The target is the transcriptional repressor PagR from Peptoniphilus.

Target sequence: MKKKIDKLENTAELLKVMAHPIRLRIVKNLIDNGPANVGSMQAKFHIPQPTVSSHLGKLRRAGILIANRNGTEIYYKVENEFILRLAKTLFKN

Starting antibody Fv, with VH and VL each numbered sequentially: VH: QVQLVQSGAEVKKPGASVKVSCKGSGYTFTRSEIHWVRQAPGQRLEWIGEIIPGYGWIKYNQKFKGRVTLTVDISASTAYMELSSLRSEDTAVYYCARIGVWGINGDYTEIWGQGTLVTVSS VL: DVVMTQSPLSLPVTPGEPASISCRSSQSLYNPYNPANLNWYLQKPGQSPQLLIYGVDLRYSGVPDRFSGSGSGTDFTLKISRVEAEDVGVYYCMQSTQDPRTFGQGTKVEIK

Folding the sequences together gives this model.
């Protein structure tokens, strides 16, 4: 049973999860360049694979990213409409 | 301008396969989601699946899993939908649609192809 | 699969008057982390579907402001404040919050 105030609490949690430099870089990259796997992001950011994987997990559990497996690869994408609109504001050139 | 042009109408017998093409122009082909949707006569629209050119992103409606294959030819800027083991119930207009919100400064876009009639009759 | 149910299925209108189309989902489209992604389409006679509203209430580029969307949970509405002759066709809602994407059965809007 959910109350209306749960929406504000869940929105705040989304913002908390976004509030990390590596997670912001991941989100920006996925919006700018499309879906990507861990290896491509590791190579692009020069960050250890376990670190990238950990941040991807946090973003996915929060609903900021979705994941899709094709063969042996897992690709991540930003599909959350609130995040897409927020990112447009945060990262506008 | 942005366009999706689909291949022409097809008539098939039950048990055959059909491959519908969807050629994109006026945009960067690899910066889009291509969705496939069909509409049987007098029926509602039905989502078949999606593919992102140049990426490992393919999703199918489970209803069609095992009979549908989505592919792309990036050099030809063309997406394909192949449906096998055709039945009369597969008679429909098949649409491709391009959906994209790519880049921080990009606007949401959604463009549909003109549709391809596939008729399955014995 | 989430079943989308539209009403009415047929809507004769007089130009200049308002119109309202309802779409109800078989499951709540509420997601605490990802708001409902509910679209409205118009398919004019002999044409492909065209997007009118996305994300429940966002007008697609070039869509007149007489079209508006609203709703939450299981109940969603498309309103046309003043129907014009060019608005005839079949209107569909579509949800993409849950896989697979599913469409309503359509509402045929026509001039009486």
């Amino acid at each position: 049973m959910k109350k209306k105030i749960d929406k504000l609490e869940n929105t705040a949690e989304l913002l908390k999860v976004m509030a990390h430099p590596i997670r912001l870089r991941i989100v920006k990259n996925l919006i700018d360049n499309g879906p990507a796997n861990v290896g491509s992001m590791q190579a692009k950011f020069h960050i250890p694979q376990p670190t990238v994987s950990s941040h991807l997990g946090k973003l996915r559990r929060a609903g900021i990213l979705i994941a899709n497996r094709n063969g042996t690869e897992i690709y991540y994408k930003v599909e959350n409409e609130f995040i897409l609109r927020l990112a447009k504001t945060l990262f506008k050139n | 301008q942005v366009q999706l042009v689909q291949s022409g109408a097809e008539v098939k017998k039950p048990g055959a396969s059909v491959k519908v093409s969807c050629k994109g122009s006026g945009y960067t082909f690899t910066r889009s989601e291509i969705h496939w949707v069909r509409q049987a006569p007098g029926q509602r629209l039905e989502w078949i699946g999606e593919i992102i050119p140049g990426y490992g992103w393919i999703k199918y409606n489970q209803k069609f899993k095992g009979r549908v294959t989505l592919t792309v030819d990036i050099s030809a800027s063309t997406a394909y939908m192949e449906l096998s083991s055709l039945r009369s119930e597969d008679t429909a207009v098949y649409y491709c649609a391009r959906i994209g919100v790519w880049g921080i400064n990009g606007d949401y876009t959604e463009i549909w192809g003109q549709g391809t009639l596939v008729t399955v009759s014995s | 699969d989430v079943v989308m149910t539209q009403s009415p299925l047929s809507l004769p209108v007089t130009p200049g008057e308002p119109a309202s189309i309802s779409c109800r989902s078989s499951q709540s489209l509420y997601n605490p982390y990802n708001p409902a992604n509910l679209n409205w389409y118009l398919q004019k006679p002999g044409q492909s579907p065209q997007l009118l509203i996305y994300g429940v209430d966002l007008r697609y580029s070039g869509v007149p402001d007489r079209f508006s969307g609203s709703g939450s949970g299981t109940d969603f509405t498309l309103k046309i404040s003043r129907v014009e002759a060019e608005d005839v066709g079949v209107y569909y809602c579509m949800q993409s919050t849950q896989d697979p994407r599913t469409f309503g059965q359509g509402t045929k809007v026509e001039i009486k």

All structures and outcomes here are computed predictions, with no binding measurements behind them.

## Step 1: VH position 58

In CDR-H2, VH Ile58 hydrogen-bonds through its backbone to Asn68 on a target strand. What does the smaller, more polar replacement VH I58T do?

Result: The variant is predicted to bind worse, so the start remains the running best. No reliable bound structure emerges. Threonine has the same backbone groups, so the old contact does not explain the loss.

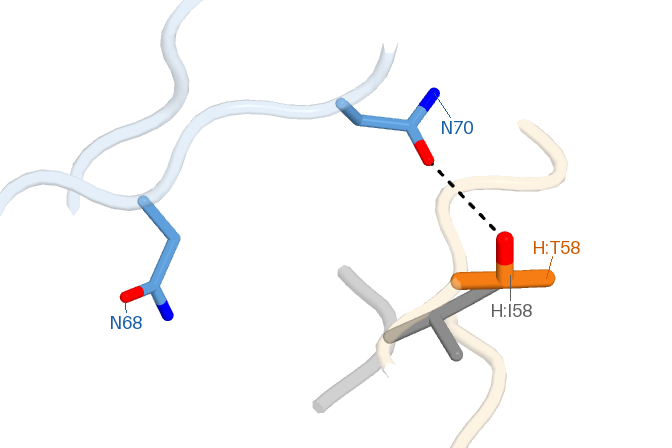
VH I58T beside target Asn68 and Asn70, with the old side chain gray, the new one orange and target residues blue. Only one of the repeated predictions is pictured each time, with dashes for its possible hydrogen bonds; the text counts only contacts that most of the models share.

## Step 2: VH positions 50 and 56

VH Glu50 forms a salt bridge with target Lys77, and the backbone of VH Gly56 hydrogen-bonds to target Asn70. How do VH E50W and G56W fare together?

Result: Predicted binding is reduced, and the antibody's placement is uncertain. Losing the charge or crowding the interface with two large rings could be responsible.

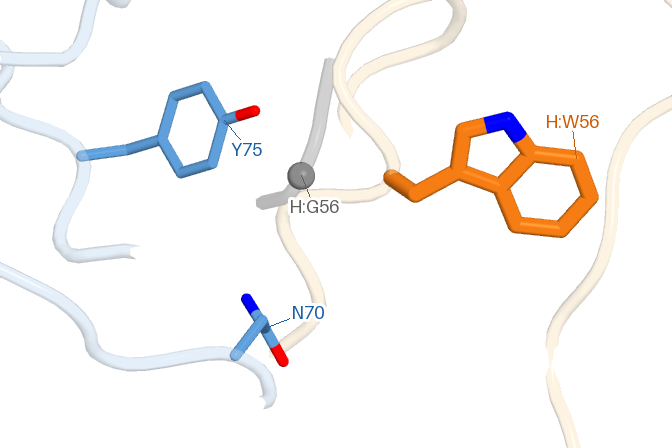
VH G56W overlaid on the earlier design's pose, near target Asn70 and Tyr75.

## Step 3: VH positions 56 and 104

VH Gly56 offers target Asn70 only a backbone hydrogen bond. In CDR-H3, VH Ile104 rests against the target's helical residues Ile31, Ala87 and Phe91, with its backbone bonded to Asp32. What follows from VH G56H with VH I104V?

Result: The predicted effect is positive, and this becomes the running best. VH His56 keeps the backbone bond and adds contact with target Tyr75. VH Val104 retains the isoleucine's contacts and also lies against target Asp32. Nearby, VH Tyr55 gains packing with target Asn33, and VH Trp57 with target Tyr76. Contact between the histidine and tyrosine rings may help, though neither replacement is tested alone.

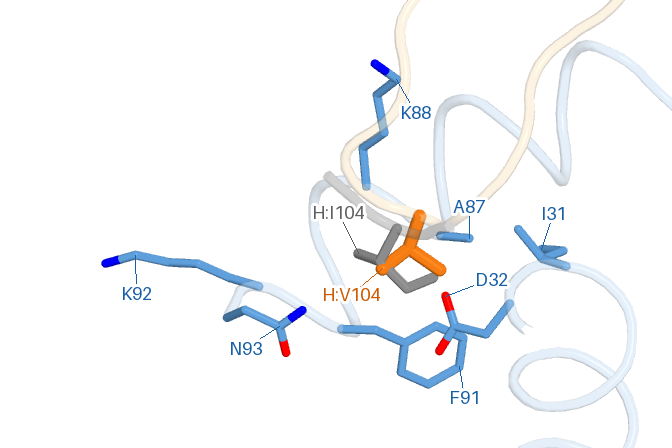
VH I104V among target residues including Ile31, Asp32, Ala87 and Phe91.

## Step 4: Position 58 in both chains

VH Ile58 makes its backbone bond to target Asn68, while VL Leu58 in CDR-L2 leans on target Arg85. What happens with VH I58H and VL L58K?

Result: This pair is predicted to be harmful and is dropped. Without a dependable structure the cause is uncertain, but lysine may be repelled by the target's arginine, or histidine may fit poorly.

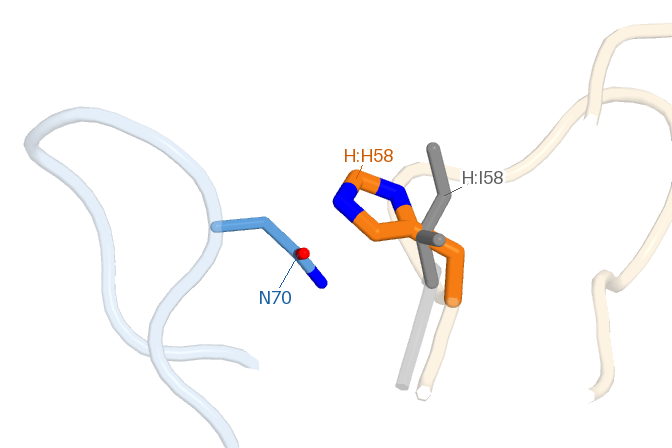
VH I58H shown with target Asn70.

## Step 5: VH position 57

VH Trp57 touches target Pro35 and the strand residues Ile66, Asn68, Tyr75, Tyr76 and Lys77. How does the design respond to VH W57N alone?

Result: It is predicted to bind far worse, and the complex cannot be modelled with confidence. The loss belongs to this single replacement. A small polar amide probably cannot cover the surface that tryptophan's broad ring buries.

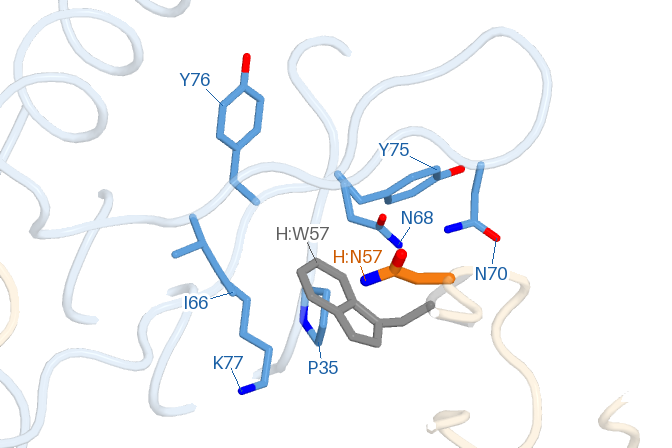
VH W57N on the earlier design's pose, with target residues including Pro35, Ile66, Tyr75 and Lys77.

## Step 6: VH positions 58 and 104

VH Ile58 bonds through its backbone to target Asn68, and VH Val104 sits among target Ile31, Asp32, Ala87 and Phe91. What is the effect of two serines, VH I58S and V104S?

Result: Predicted binding is greatly reduced, and the new contacts are unclear. Serine is plausibly too small and polar for the mostly hydrophobic patch around VH position 104, although losing VH Ile58 may also contribute.

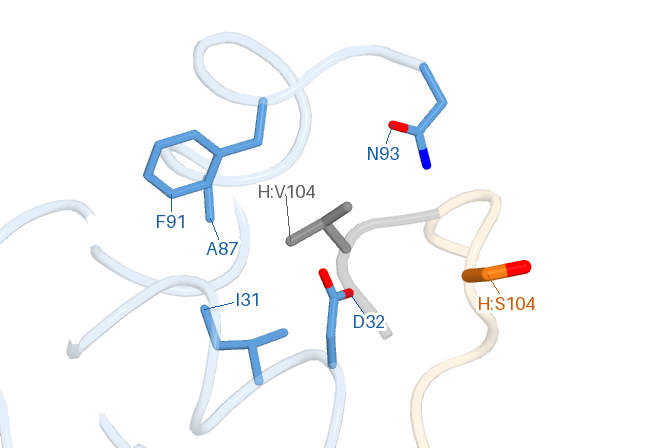
VH V104S superimposed on the earlier design's pose, near target Ile31, Asp32, Ala87 and Phe91.

## Step 7: VH position 107

VH Asp107 forms a salt bridge with target Lys88. What does VH D107N, similar in shape but uncharged, do?

Result: Predicted binding is essentially unchanged, and the running best keeps aspartate. VH Asn107 only grazes target Lys88. Other contacts shift, with VH Trp102 reaching target Pro35 and VL Pro35 reaching target Phe82. The salt bridge may be worth little, or these gains may offset its loss.

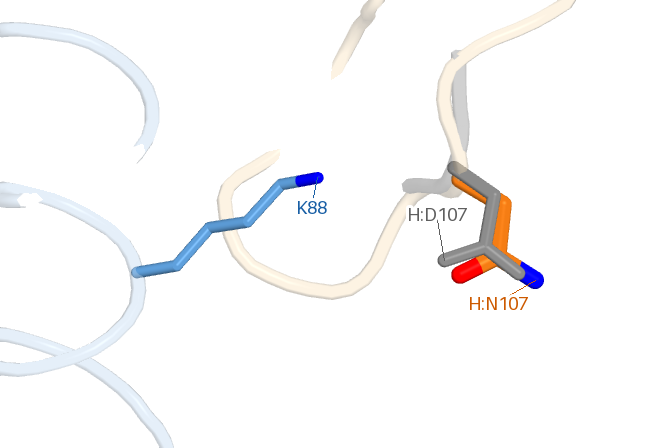
VH D107N beside target Lys88.

## Step 8: VH positions 52 and 56

VH Ile52 lies against target Pro35 and Lys77, while VH His56 touches target Tyr75 and bonds to Asn70. How do VH I52E and H56V compare?

Result: The predicted effect is strongly negative, with no trustworthy bound arrangement. Glutamate might pair with the target's lysine, but burying its charge beside proline could be costly. Valine also gives up the histidine ring, so either replacement may matter.

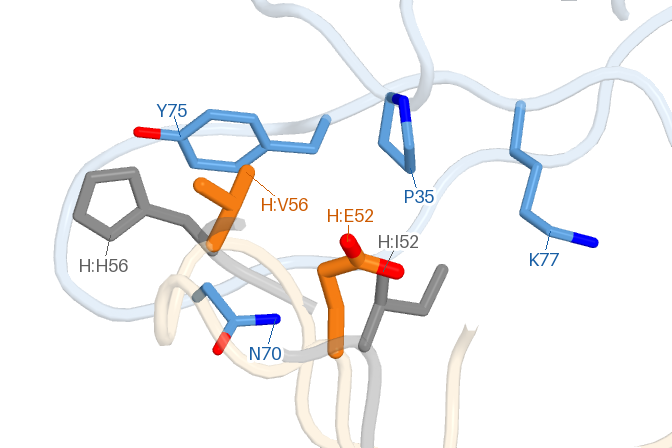
VH I52E and H56V on the earlier design's pose, with target Pro35, Asn70, Tyr75 and Lys77.

## Step 9: VH position 103 and VL position 32

VH Gly103 shares a backbone-to-backbone hydrogen bond with target Ile31. In CDR-L1, VL Pro32 touches target Asn10. What comes of adding two acids, VH G103D and VL P32E?

Result: The variant is predicted to bind much worse, and its contacts cannot be assigned reliably. The close backbone approach may require glycine's small size, though the VL replacement could share the blame.

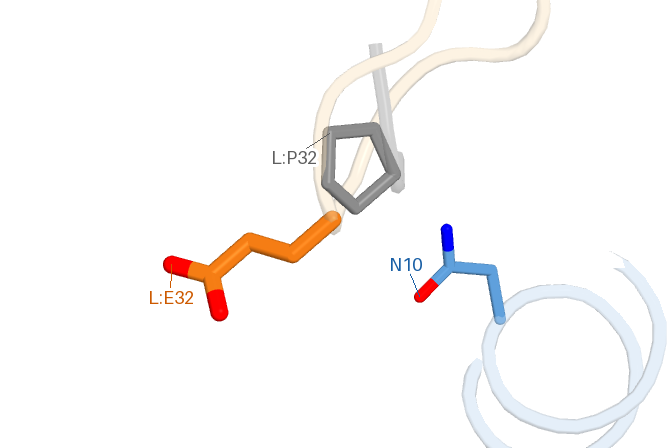
VL P32E beside target Asn10.

## Step 10: VH positions 31 and 59

In the running best, VH Arg31 of CDR-H1 just brushes target Asp32, and VH Lys59 rests on target Asn68. What do VH R31Y and K59L do?

Result: Together they are predicted to be very harmful, leaving no convincing model of the complex. Both remove a positive charge near a polar or acidic target residue, but these modest contacts do not explain so large a loss.

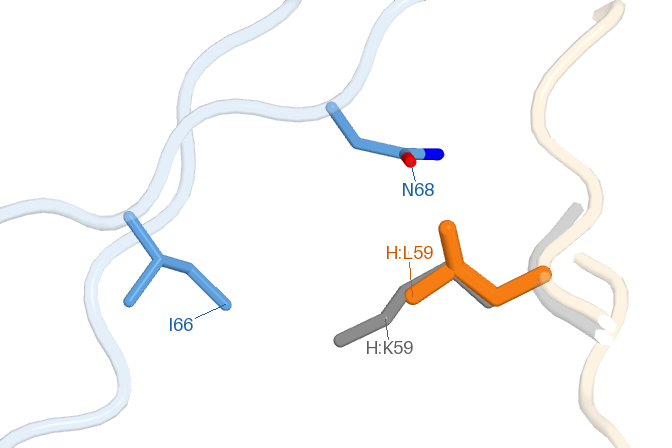
VH K59L overlaid on the earlier design's pose, near target Ile66 and Asn68.

## Step 11: VH position 104 and VL position 32

VH Val104 contacts target Ile31, Asp32, Ala87 and Phe91, and VL Pro32 meets target Asn10. What happens when VH V104I restores isoleucine alongside VL P32R?

Result: Predicted binding is improved, and both replacements enter the running best. VH Ile104 keeps the hydrophobic contacts and backbone bond while reaching target Lys28 and Lys92. VL Arg32 settles against target Ala62, and VL Asn37 bonds to the backbone of target Glu81. Fuller packing may explain the gain, but the credit cannot be divided. The salt bridge from VH Asp107 to target Lys88 disappears, again suggesting it is dispensable.

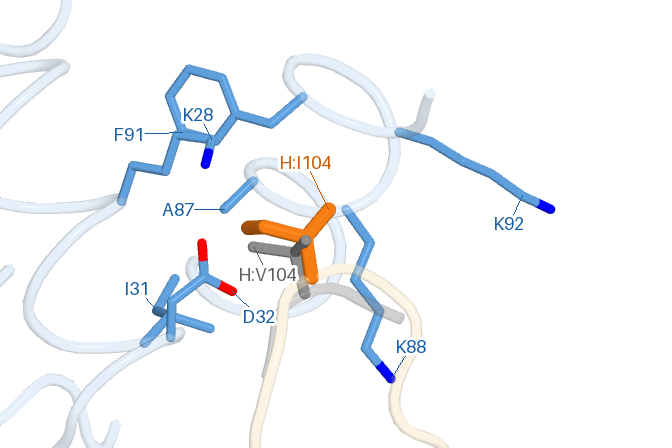
VH V104I among target residues including Lys28, Ile31, Ala87, Phe91 and Lys92.

## Step 12: VH position 103 and VL position 34

VH Gly103 bonds to the backbone of target Ile31, while VL Asn34 makes only glancing contact with target Phe82. How do VH G103Y and VL N34Y fare?

Result: The pair is predicted to bind worse and is not kept. VL Tyr34 contacts target Leu14, Gly63, Asn80, Phe82 and Ile83. However, VH Tyr103 loses the bond to target Ile31, and VH Ile104 loses its bond to target Asp32. Disturbing these backbone bonds probably outweighs the added packing.

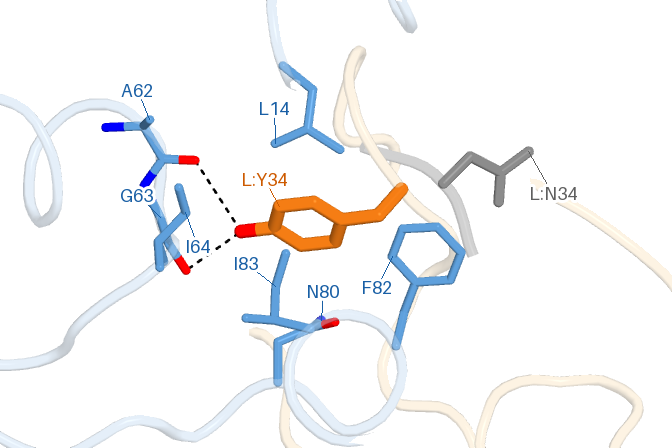
VL N34Y among target residues including Leu14, Gly63, Asn80, Phe82 and Ile83.

## Step 13: VH positions 56 and 105

VH His56 contacts target Tyr75 and Asn70, whereas VH Asn105 scarcely reaches target Lys92. What follows from VH H56G with VH N105D?

Result: Predicted binding is sharply reduced. VH Gly56 keeps the backbone bond to target Asn70 but loses Tyr75, and VH Asp105 forms no salt bridge with target Lys92. VL contacts with target Ala62 and Glu81 gained in step 11 also vanish. The missing ring is a plausible cause, though the added charge may hurt too.

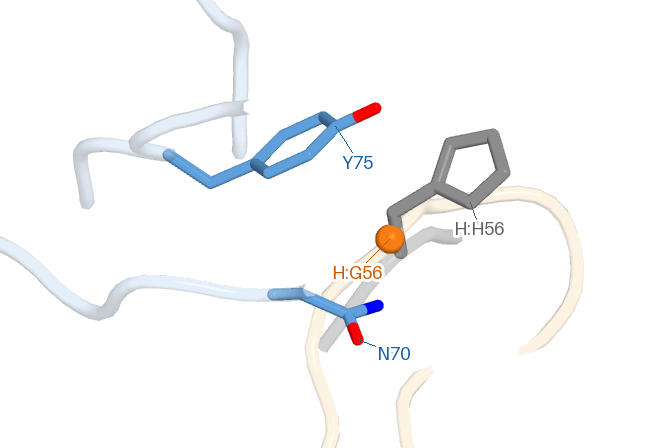
VH H56G beside target Asn70 and Tyr75.

## Step 14: VH positions 56 and 58

VH His56 lies against target Tyr75, and the backbones of VH His56 and Ile58 bond to target Asn70 and Asn68, respectively. What if VH H56G is paired with VH I58T?

Result: This variant is predicted to bind far worse. VH Gly56 hardly touches target Asn70, which now bonds to the backbone of VH Thr58, suggesting that the loop has shifted. Together with step 13, this points toward a role for histidine, although I58T was already unfavorable alone.

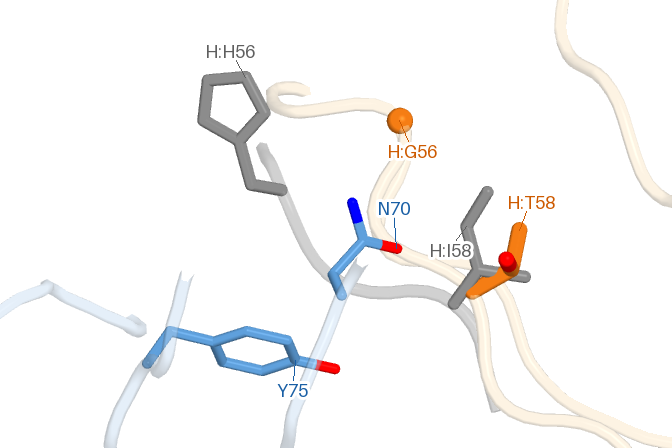
VH H56G and I58T with target Asn70 and Tyr75.

## Step 15: VH position 104 and VL position 30

VH Ile104 nestles among target Lys28, Ile31, Ala87, Phe91 and Lys92. VL Tyr30 touches and hydrogen-bonds to target Asn10. What do two arginines, VH I104R and VL Y30R, bring?

Result: The predicted effect is negative, so the running best stands. VH Arg104 gains a salt bridge with target Asp32 and a bond to the backbone of Phe91, but leaves Ile31 and Ala87 and approaches the positive Lys28. VL Arg30 only skims target Ile5 and Asn10. Lost packing and charge repulsion likely cost more than the new bonds return.

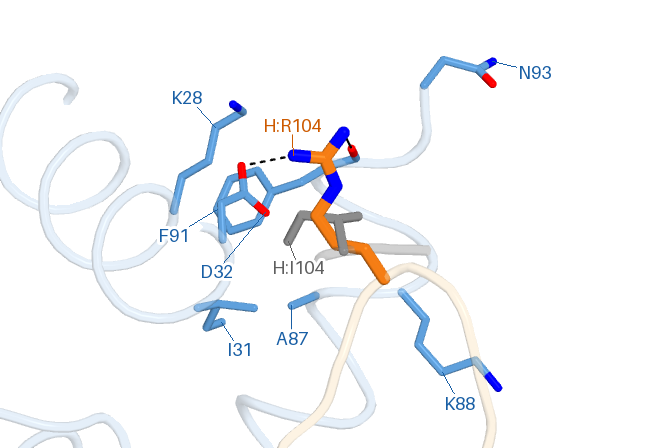
VH I104R among target residues including Lys28, Ile31, Asp32 and Phe91.

## Step 16: VH position 108

In CDR-H3, VH Tyr108 rests against target Glu81. How does the design respond to VH Y108K?

Result: The replacement is predicted to be helpful and joins the running best. VH Lys108 forms a salt bridge with target Glu81. Elsewhere, VL Asn34 gains a bond to the backbone of target Ala62, while VH Val101 loses contact with target Leu84. The gain belongs to this one replacement, probably because lysine complements the acid's charge.

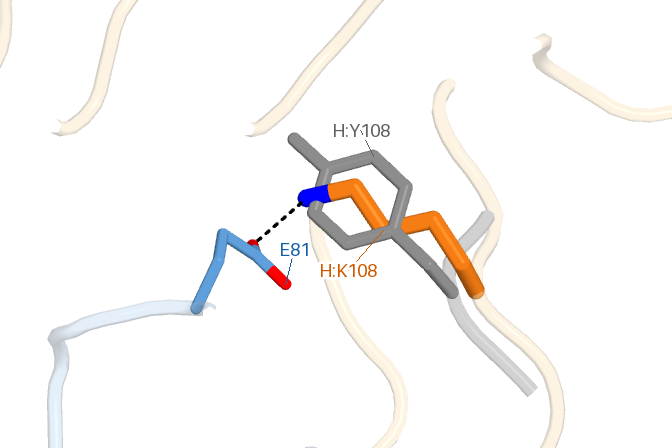
VH Y108K beside target Glu81.

## What the predictions favor

The step 16 design is the overall best and is predicted to bind far better than the start. It differs by VH G56H, VH Y108K and VL P32R.

Final sequence: VH: QVQLVQSGAEVKKPGASVKVSCKGSGYTFTRSEIHWVRQAPGQRLEWIGEIIPGYHWIKYNQKFKGRVTLTVDISASTAYMELSSLRSEDTAVYYCARIGVWGINGDKTEIWGQGTLVTVSS VL: DVVMTQSPLSLPVTPGEPASISCRSSQSLYNRYNPANLNWYLQKPGQSPQLLIYGVDLRYSGVPDRFSGSGSGTDFTLKISRVEAEDVGVYYCMQSTQDPRTFGQGTKVEIK

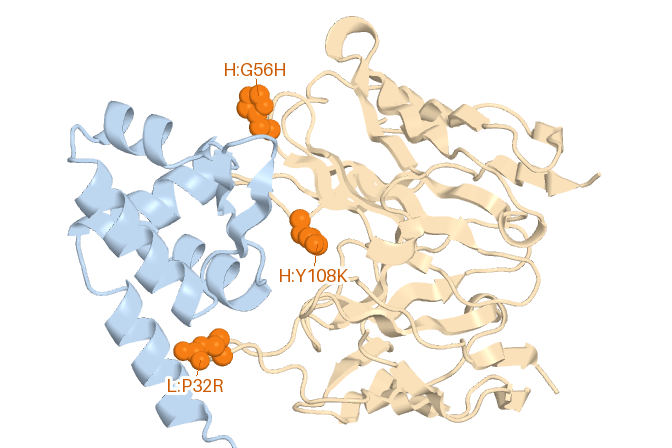
The whole final complex, with the target pale blue, the binder pale orange and side chains that differ from the start as orange spheres.

Along the target's strands, the predictions favor a broad aromatic side chain at VH Trp57, supported by isoleucine at VH 58. Paired replacements also suggest keeping histidine at VH 56 and isoleucine at VH 52. Against the helices, they favor glycine at VH 103 for close backbone bonding, a branched hydrophobic residue at VH 104, and a positive charge at VH 108 facing target Glu81.

VL Arg32, Tyr33 and Asn34 cover the area around target Ala62. VH Glu33 and VL Arg101 form salt bridges with target Lys77 and Glu79, respectively, though neither is tested by replacement. The charge at VH 107 appears optional.

The predictions argue against shrinking VH Trp57 and, less directly, against enlarging VH Gly103 or putting polar or charged side chains at VH 52 and 104. They favor new contacts that leave the central packing and backbone hydrogen bonds intact.